The target is the endoribonuclease YbeY from Syntrophomonas wolfei subsp. wolfei.

Target sequence: METMIINQQNKINYTKEMQQVILNVANAVAKMVKLSPNTELSVMIVDNSYIKELNLIYRGENNPTDVLSFAMNELSEEEMDLDLPGEVNVLGDIVVSLEKAVSQSEEYGHSAERELGYLIAHGMLHLLGYDHENEEERNLMRNLEERIMHKVKLER

Starting nanobody: QLQLVESGGGLVQAGGSMRLSCAASGTIFRNFNGWHRQAPGKQRELVAKIDGGEVHVDDSVKGRFTISRDNTKNTVYLQMNSLKVEDTAVYYCAALILLLLLQFYWGQGTQVTVSS

The predicted pose of the binder on its target:
């Protein structure tokens, strides 16, 4: 799969190691759920201010969040008549606040890279239609996330 | 660069109807449009949205408000029926544009006043 990463913030130093974590996690998720090799993902790295505005617009919640996911399969057929290659499968967009990832990593007592990897895995599972509305779904999603983090050697 | 312009607000009696419009300046590709409102002294709240092909309407206005989109006119509508005094607010339209970079836009807002 191909993952495009765009850094849109300057509050936290976005490192080469962080970029590699995102790519490794995305590939691990793709392998686990057997995504087609022509699948594309977009990841935006933003700050708390930017994601707060998105969260207000998208969810009606006027607070920062750690990650938001926007699935491409939510486009109407009319919107899918865009000038995109016919064989490209776009999974969607993940928007993550690097500020929130760092603050959460400090709160939870693990690396910023581990937290960032977790948020990417979590966001991708949401794009794939996994949910956490009830206890059974939460346990499944957590299990998949833990398997992904184990595979990329970013365990708790 | 992209602008959203609301129209159709004003004064209406309780029980009446009103249609808001939100026109986009220029060609856009997006999968999200929303209407928000802000009553005096309250926080801005999401009223209705189109997310991809799915419509969501807040429980407080369900059955009374309808969101729709006309892509040929780059315009989003909010049809408001059975209006109540509690619906008095400034209404804002919003869009998320999903190309290679997610961008968000707000309109300037239009006042809706519902009199008893």

All structures and binding changes here are computed by a model that scores predicted interfaces, and none is measured.

## Trial 1: Positions 52 and 104

The first edits to the nanobody are Gly52 to Arg in CDR2 and Phe104 to Pro in CDR3. The result scores far below the starting design, which is the reference until something beats it.

Gly52 only grazes target Glu74, but Phe104 rests against Tyr50, Glu53, Leu54 and Ile57 on a target helix. Proline removes that aromatic ring and constrains the backbone, though the model cannot place this variant reliably enough to show what goes wrong.

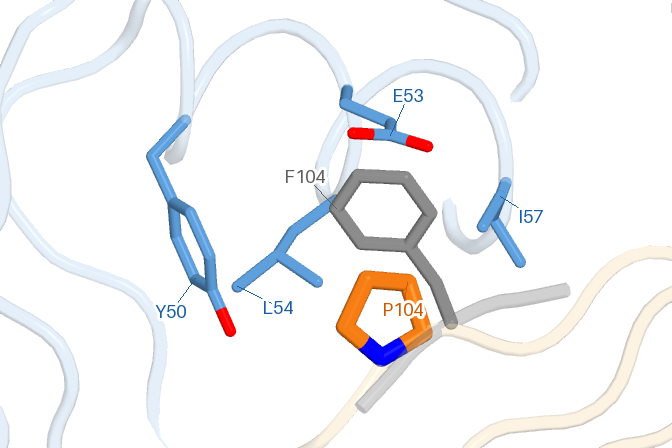
Phe104 to Pro beside target Tyr50, Glu53, Leu54 and Ile57, with the old side chain gray, the new one orange and target residues blue. The close-ups each come from a single predicted structure, whose polar contacts are dashed; some don't hold up in repeat predictions, and the text doesn't count them.

## Trial 2: Positions 31, 96, 101 and 102

Asn31 to Tyr in CDR1 joins Leu96 to Phe, Leu101 to Trp and Leu102 to Ile in CDR3. Together they are predicted to weaken binding greatly.

The original leucines cover hydrophobic target residues, including Ile6, Met44, Ile57 and Phe70. Large rings may crowd this surface, but no trustworthy pose emerges to check that.

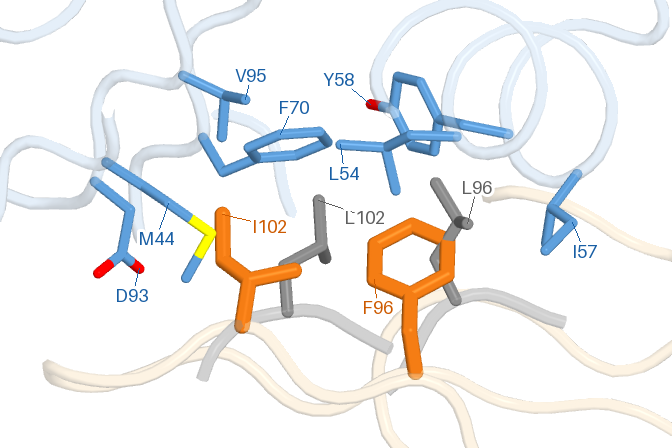
Leu102 to Ile and Leu96 to Phe near target Met44, Leu54, Ile57, Tyr58 and Phe70.

## Trial 3: Positions 32, 52, 101 and 102

Phe32 to Asp in CDR1 comes with Gly52 to Arg, Leu101 to Val and Leu102 to Ile. The set is expected to hurt binding.

In a shifted pose, Arg52 hydrogen-bonds to target Tyr58 and the Ala71 backbone, and Ile102 reaches target Asp93 and Val95. However, position 32 loses target Ile57, position 101 loses target Met44, and the binder's Asp51 lets go of Tyr58. Placing a charge where a ring covered hydrophobic surface may outweigh the gains.

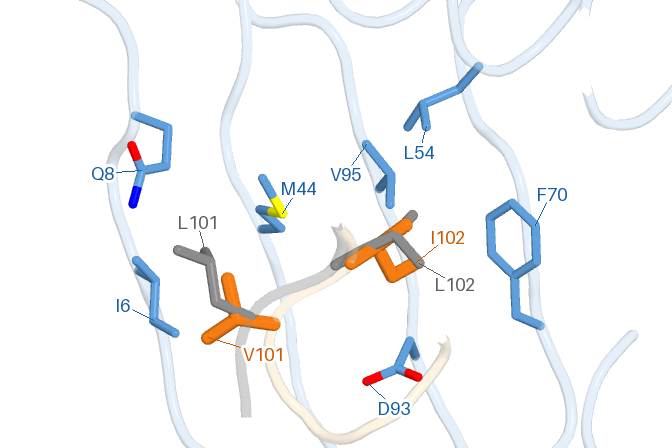
Leu102 to Ile and Leu101 to Val among target Ile6, Met44, Phe70, Asp93 and Val95.

## Trial 4: Positions 49 and 100

With Lys49 to Leu in CDR2 and Leu100 to Tyr in CDR3, the nanobody is far less likely to bind, by the model.

Lys49 donates a hydrogen bond to the backbone of target Tyr58, which a leucine side chain cannot do. Leu100 merely skims target Met4, Ile6 and Ser42. The missing bond is a plausible cause, but the new pose is uncertain and the bulky tyrosine could also contribute.

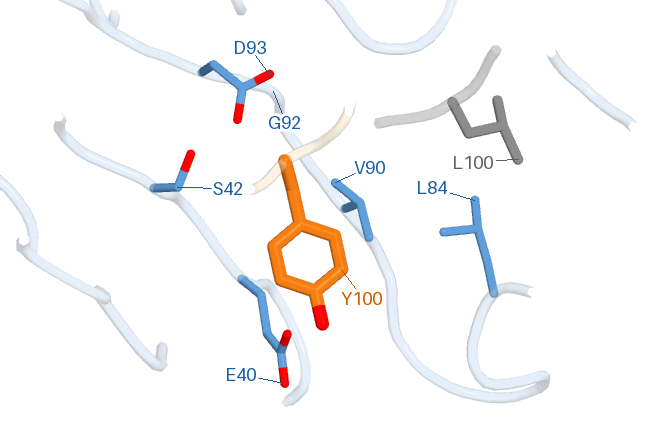
Leu100 to Tyr near target Glu40, Ser42, Val90 and Asp93, with the old binder overlaid on the new pose.

## Trial 5: Positions 32, 51, 52 and 104

This trial combines Phe32 to Val, Asp51 to Val, Gly52 to Arg and Phe104 to Ala, spanning all three loops. It is predicted to impair binding severely.

Both phenylalanines normally touch target Ile57, and Asp51 hydrogen-bonds to target Tyr58. Removing so much from one helix at once may explain why the model finds no dependable pose.

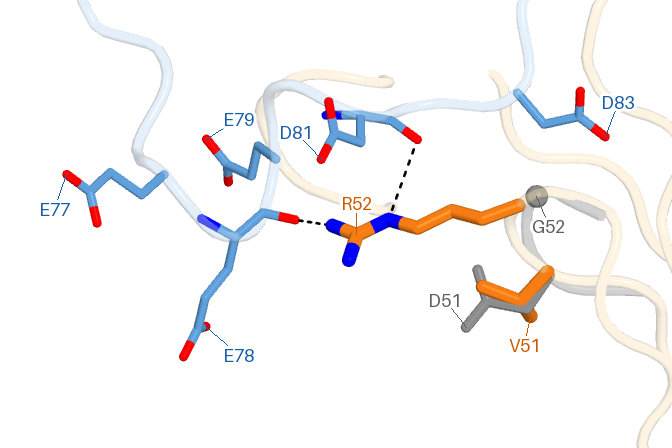
Gly52 to Arg and Asp51 to Val near target Glu77, Glu78 and Glu79, with the old binder overlaid on the new pose.

## Trial 6: Positions 102 and 104

Leu102 to Ile and Phe104 to Ala, both in CDR3, score about level with the reference and are not kept.

Ala104 retains only target Glu53, and as the pose moves, framework His36 loses its hydrogen bond to the backbone of target Leu56. Meanwhile, Ile102 adds target Met44, and CDR1 picks up target Ser76 and Glu78. Gains and losses appear to cancel.

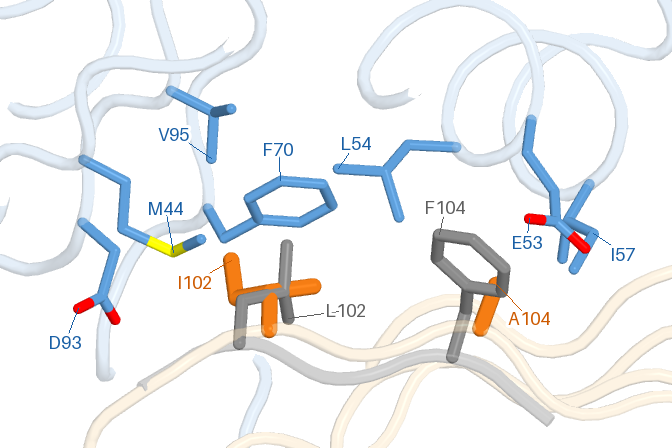
Leu102 to Ile and Phe104 to Ala with target Met44, Glu53, Leu54, Ile57 and Phe70.

## Trial 7: Positions 32 and 51

Phe32 to Trp in CDR1 and Asp51 to Trp in CDR2 are expected to hurt binding badly.

Both original residues lean on target Tyr58, where there may be too little room for a pair of tryptophans. Without a reliable pose, crowding remains a guess.

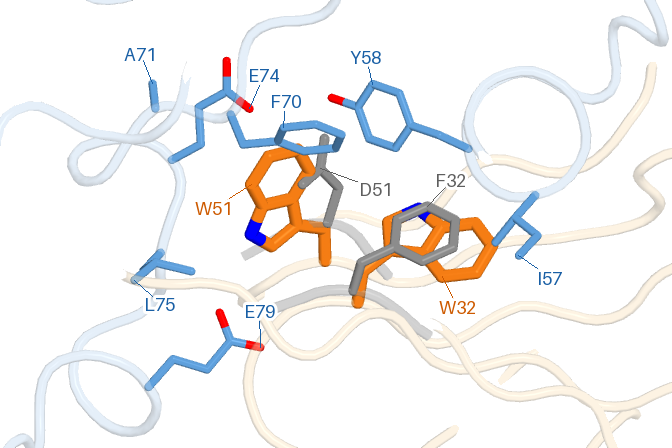
Asp51 to Trp and Phe32 to Trp around target Ile57, Tyr58, Phe70 and Glu74.

## Trial 8: Positions 51 and 100

Asp51 to Val and Leu100 to Pro leave predicted binding essentially unchanged, so the reference stands.

Valine gives up the hydrogen bond to target Tyr58, but it also removes a negative charge beside target Glu74 and settles against that residue. This may be an even trade. Pro100 makes no lasting contact, though the leucine had little to lose.

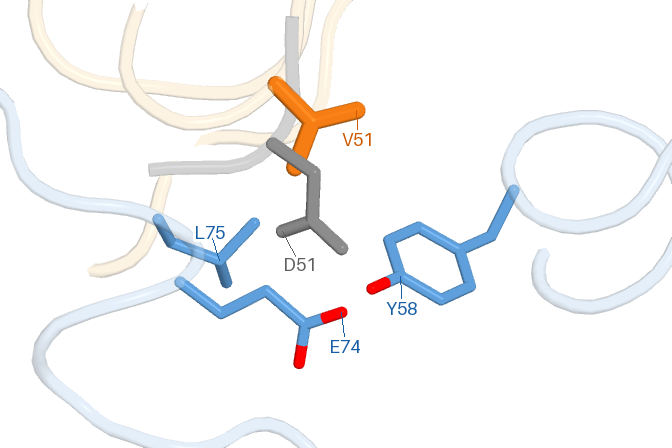
Asp51 to Val beside target Tyr58, Glu74 and Leu75.

## Trial 9: Positions 100 and 103

In CDR3, Leu100 to Met and Gln103 to Leu are predicted to weaken binding.

Met100 sits more firmly on target Met4 and Ile6, while position 103 still just brushes target Tyr50. The cost seems to fall on their neighbours: binder Leu101 loses target Ile6 and Met44, and binder Leu102 loses target Phe70. A local gain can come at the expense of the rest of a loop.

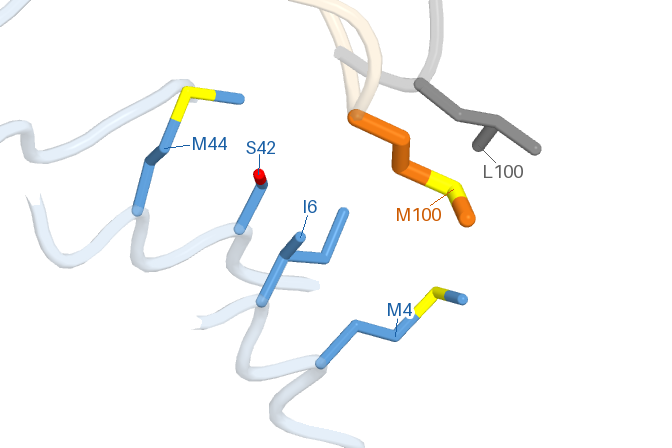
Leu100 to Met against target Met4, Ile6, Ser42 and Met44.

## Trial 10: Positions 32 and 102

Phe32 to Val and Leu102 to Ile are predicted to strengthen binding greatly, and this design becomes the reference.

Ile102 keeps the leucine's backbone hydrogen bond to target Tyr50 and its packing against target Leu54 and Phe70, then adds Met44, Asp93 and Val95 on the target's strands. Isoleucine branches closer to the backbone, a shape that may suit this patch. The smaller Val32 releases target Ile57 but holds Tyr58.

Both edits have appeared in combinations that brought no gain, so context seems to matter, and neither can take sole credit.

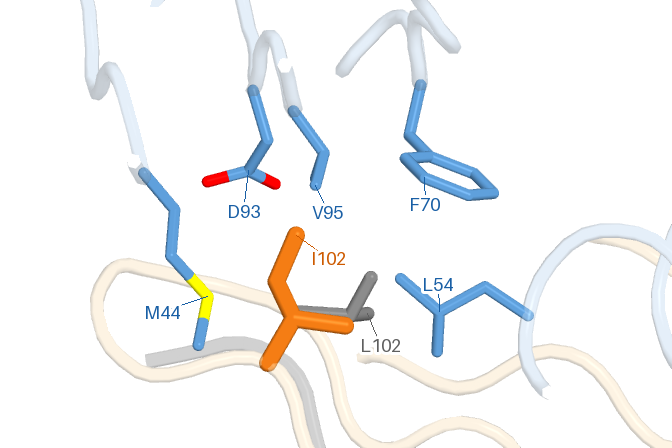
Leu102 to Ile among target Met44, Leu54, Phe70, Asp93 and Val95.

## Trial 11: Positions 30 and 52

Arg30 to Ser in CDR1 and Gly52 to Arg in CDR2 are expected to help binding, and both carry forward.

Ser30 makes no steady contact, but Arg52 takes over Arg30's hydrogen bond to the backbone of target Ala71. It also hydrogen-bonds to target Tyr58, lies against target Leu75 and forms a salt bridge with target Glu74. A long, positive side chain plausibly suits this acidic loop, although it did not rescue trials 1, 3 or 5.

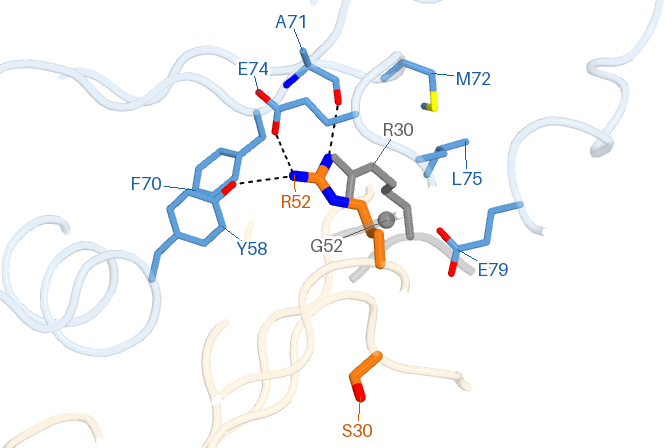
Gly52 to Arg and Arg30 to Ser with target Tyr58, Ala71, Glu74 and Leu75.

## Trial 12: Positions 98 and 99

Leu98 to Asn and Leu99 to Tyr in CDR3 make the design less likely to bind, by the model.

Position 98 exchanges packing on target Phe70 for a hydrogen bond to target Asp93, and Tyr99 finds no stable partner. Nearby, binder Leu100 and Ile102 lose target Met4 and Met44, respectively. The new bond, which must compete with water, may not repay the lost packing.

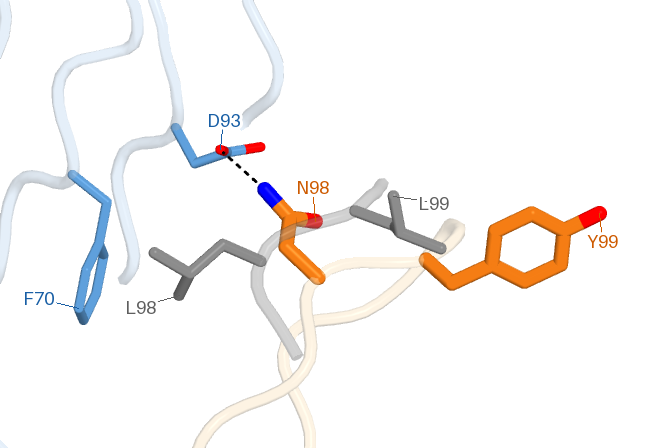
Leu98 to Asn and Leu99 to Tyr near target Phe70 and Asp93.

## Trial 13: Positions 51, 99, 101 and 104

Asp51 to Val accompanies Leu99 to Pro, Leu101 to Asn and Phe104 to Ile. The combination scores below the reference.

Pro99 gains target Met72, Leu82 and Val90, but the polar Asn101 leaves target Met44. Contact with the target helix also thins, as binder positions 104, 102 and 96 lose Ile57, Leu54 and Tyr58, respectively. Those losses may matter more than what the proline adds.

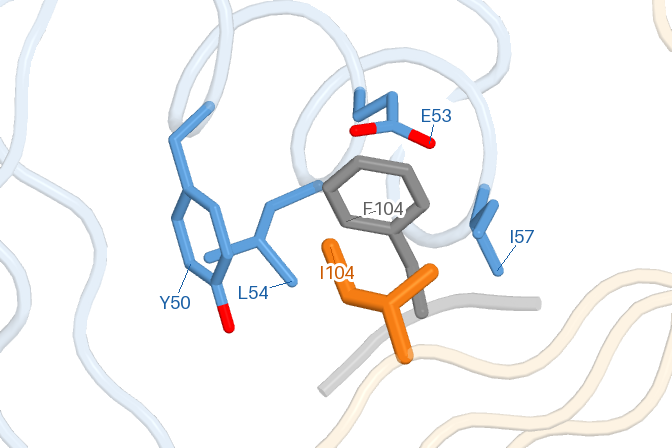
Phe104 to Ile against target Tyr50, Glu53, Leu54 and Ile57.

## Trial 14: Positions 51, 97, 98 and 101

Asp51 to Val returns with the CDR3 edits Ile97 to Gln, Leu98 to Gly and Leu101 to Val. This design scores slightly above the reference and replaces it.

Val51 touches target Tyr58 without putting a like charge near target Glu74. Val101 stays on target Met44 and swaps target Gln8 for Ile6. Gly98 gives up target Phe70, and position 97 still has no steady contact. Elsewhere, binder Asn31 and Arg44 gain hydrogen bonds to target Ser76 and Asn62. The small benefit cannot be assigned to any one edit.

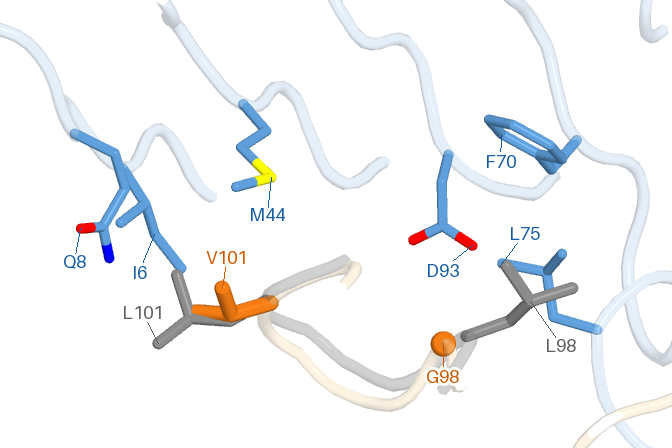
Leu101 to Val and Leu98 to Gly with target Ile6, Gln8, Met44, Phe70 and Leu75.

## Trial 15: Positions 29 and 100

Phe29 to His in CDR1 and Leu100 to Gly in CDR3 make no clear difference to predicted binding, and neither is kept.

Either side chain at position 29 only grazes the target loop around Glu77. Glycine loses the leucine's packing on target Met4 and Ile6, which suggests that this contact is dispensable.

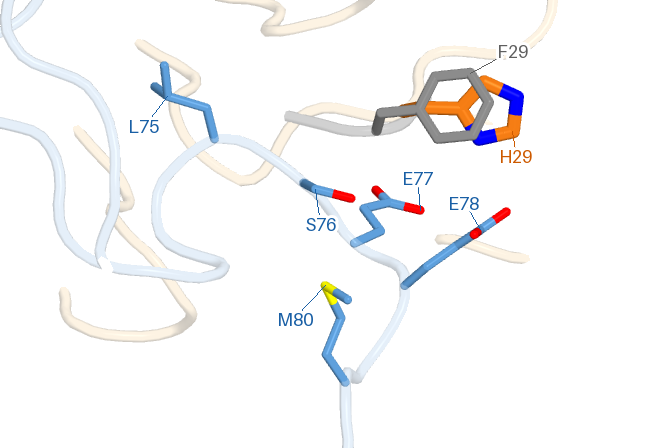
Phe29 to His beside target Leu75, Ser76, Glu77 and Glu78.

## Trial 16: Positions 32 and 104

Val32 to Phe, which restores the starting residue, is paired with Phe104 to Ala. The pair is predicted to impair binding.

Phe32 regains target Ile57 but loses target Leu75, while Ala104 drops target Tyr50, Leu54 and Ile57. The stripped helix looks like the obvious cause, yet alanine was tolerated in trial 6, so the larger residue at 32 may share the blame.

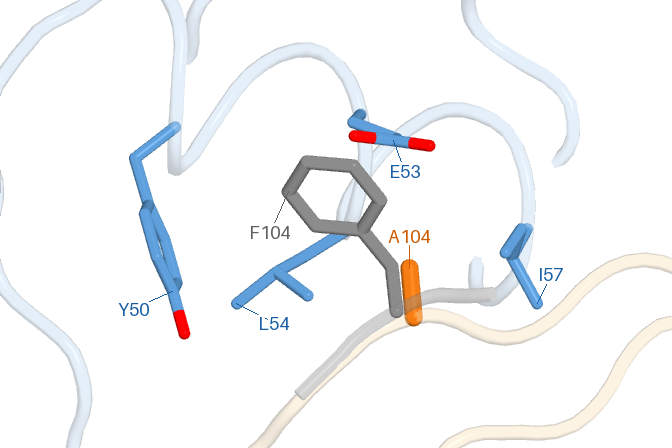
Phe104 to Ala facing target Tyr50, Glu53, Leu54 and Ile57.

## Trial 17: Positions 29 and 104

With Phe29 to Ser and Phe104 to Ile, the design scores below the reference.

Position 29 stays at the fringe of the interface. As in trial 13, Ile104 fails to reach target Ile57, and binder Ile102 loses target Leu54. The repeat suggests that isoleucine at 104 fits this helix less well than a flat ring does.

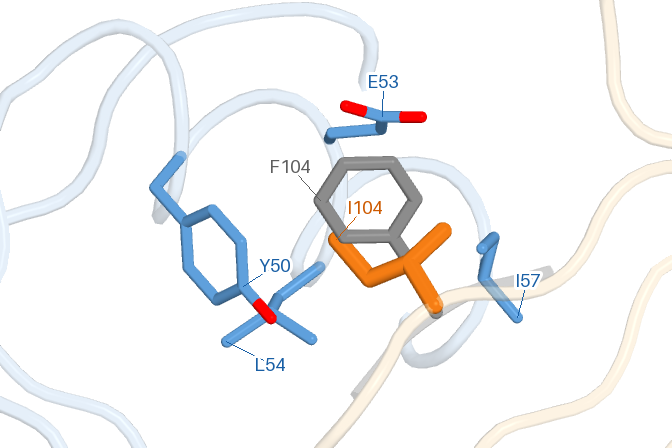
Phe104 to Ile beside target Tyr50, Glu53, Leu54 and Ile57.

## Trial 18: Positions 100 and 104

Leu100 to Pro and Phe104 to Ala score about the same as the reference, which stays in place.

Pro100 only skims target Ile6, and Ala104 again keeps just target Glu53. New contacts may compensate: binder Phe29 and Asn31 form backbone hydrogen bonds with target Glu77 and Glu74, and binder Arg52 makes a salt bridge with target Glu79.

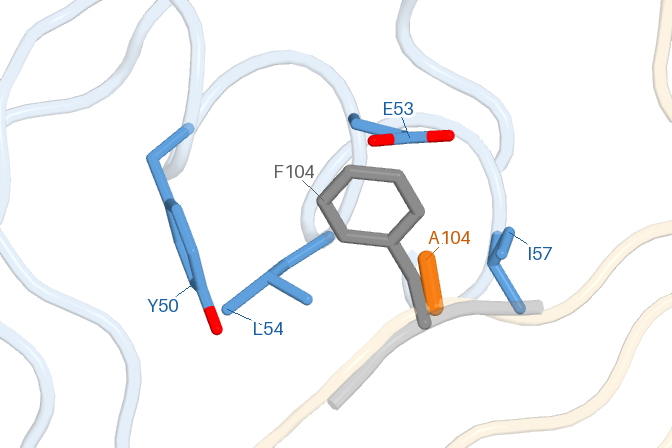
Phe104 to Ala with target Tyr50, Glu53, Leu54 and Ile57.

## What YbeY wants from a binder

The best design is the one from trial 14. It has a confidently predicted interface and scores far above the start, carrying Arg30 to Ser, Phe32 to Val, Asp51 to Val, Gly52 to Arg, Ile97 to Gln, Leu98 to Gly, Leu101 to Val and Leu102 to Ile.

Final nanobody: QLQLVESGGGLVQAGGSMRLSCAASGTIFSNVNGWHRQAPGKQRELVAKIVRGEVHVDDSVKGRFTISRDNTKNTVYLQMNSLKVEDTAVYYCAALQGLLVIQFYWGQGTQVTVSS

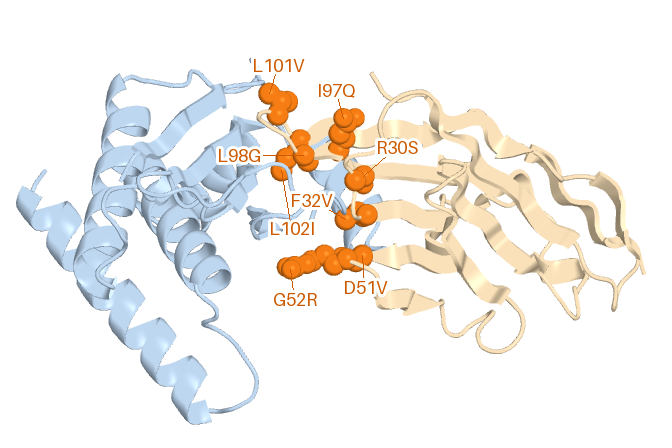
The final complex, with the target pale blue, the binder pale orange and side chains that differ from the start as orange spheres.

The predictions favor hydrophobic cover over the target helix from Tyr50 to Tyr58 and the neighbouring strands. The binder's Leu96, Val101, Ile102 and Phe104 supply much of it, while its His36, Lys49 and Trp106 hydrogen-bond to the helix. The largest gain pairs isoleucine at 102 with a compact valine at 32. Toward the target's acidic loop, from Glu74 to Glu79, the model favors arginine at binder position 52 and accepts a neutral valine at 51, with framework Arg69 adding a salt bridge.

Because edits always come in groups, the cautions are inferences. Binder position 100 tolerates glycine or proline, and 104 sometimes tolerates alanine, but designs with isoleucine or proline at 104 score lower. The predictions also disfavor charge or extra bulk at 32, large rings at 51, 96 and 101, losing Lys49, and gaining peripheral contacts at the cost of packing on target Met44, Leu54 and Ile57.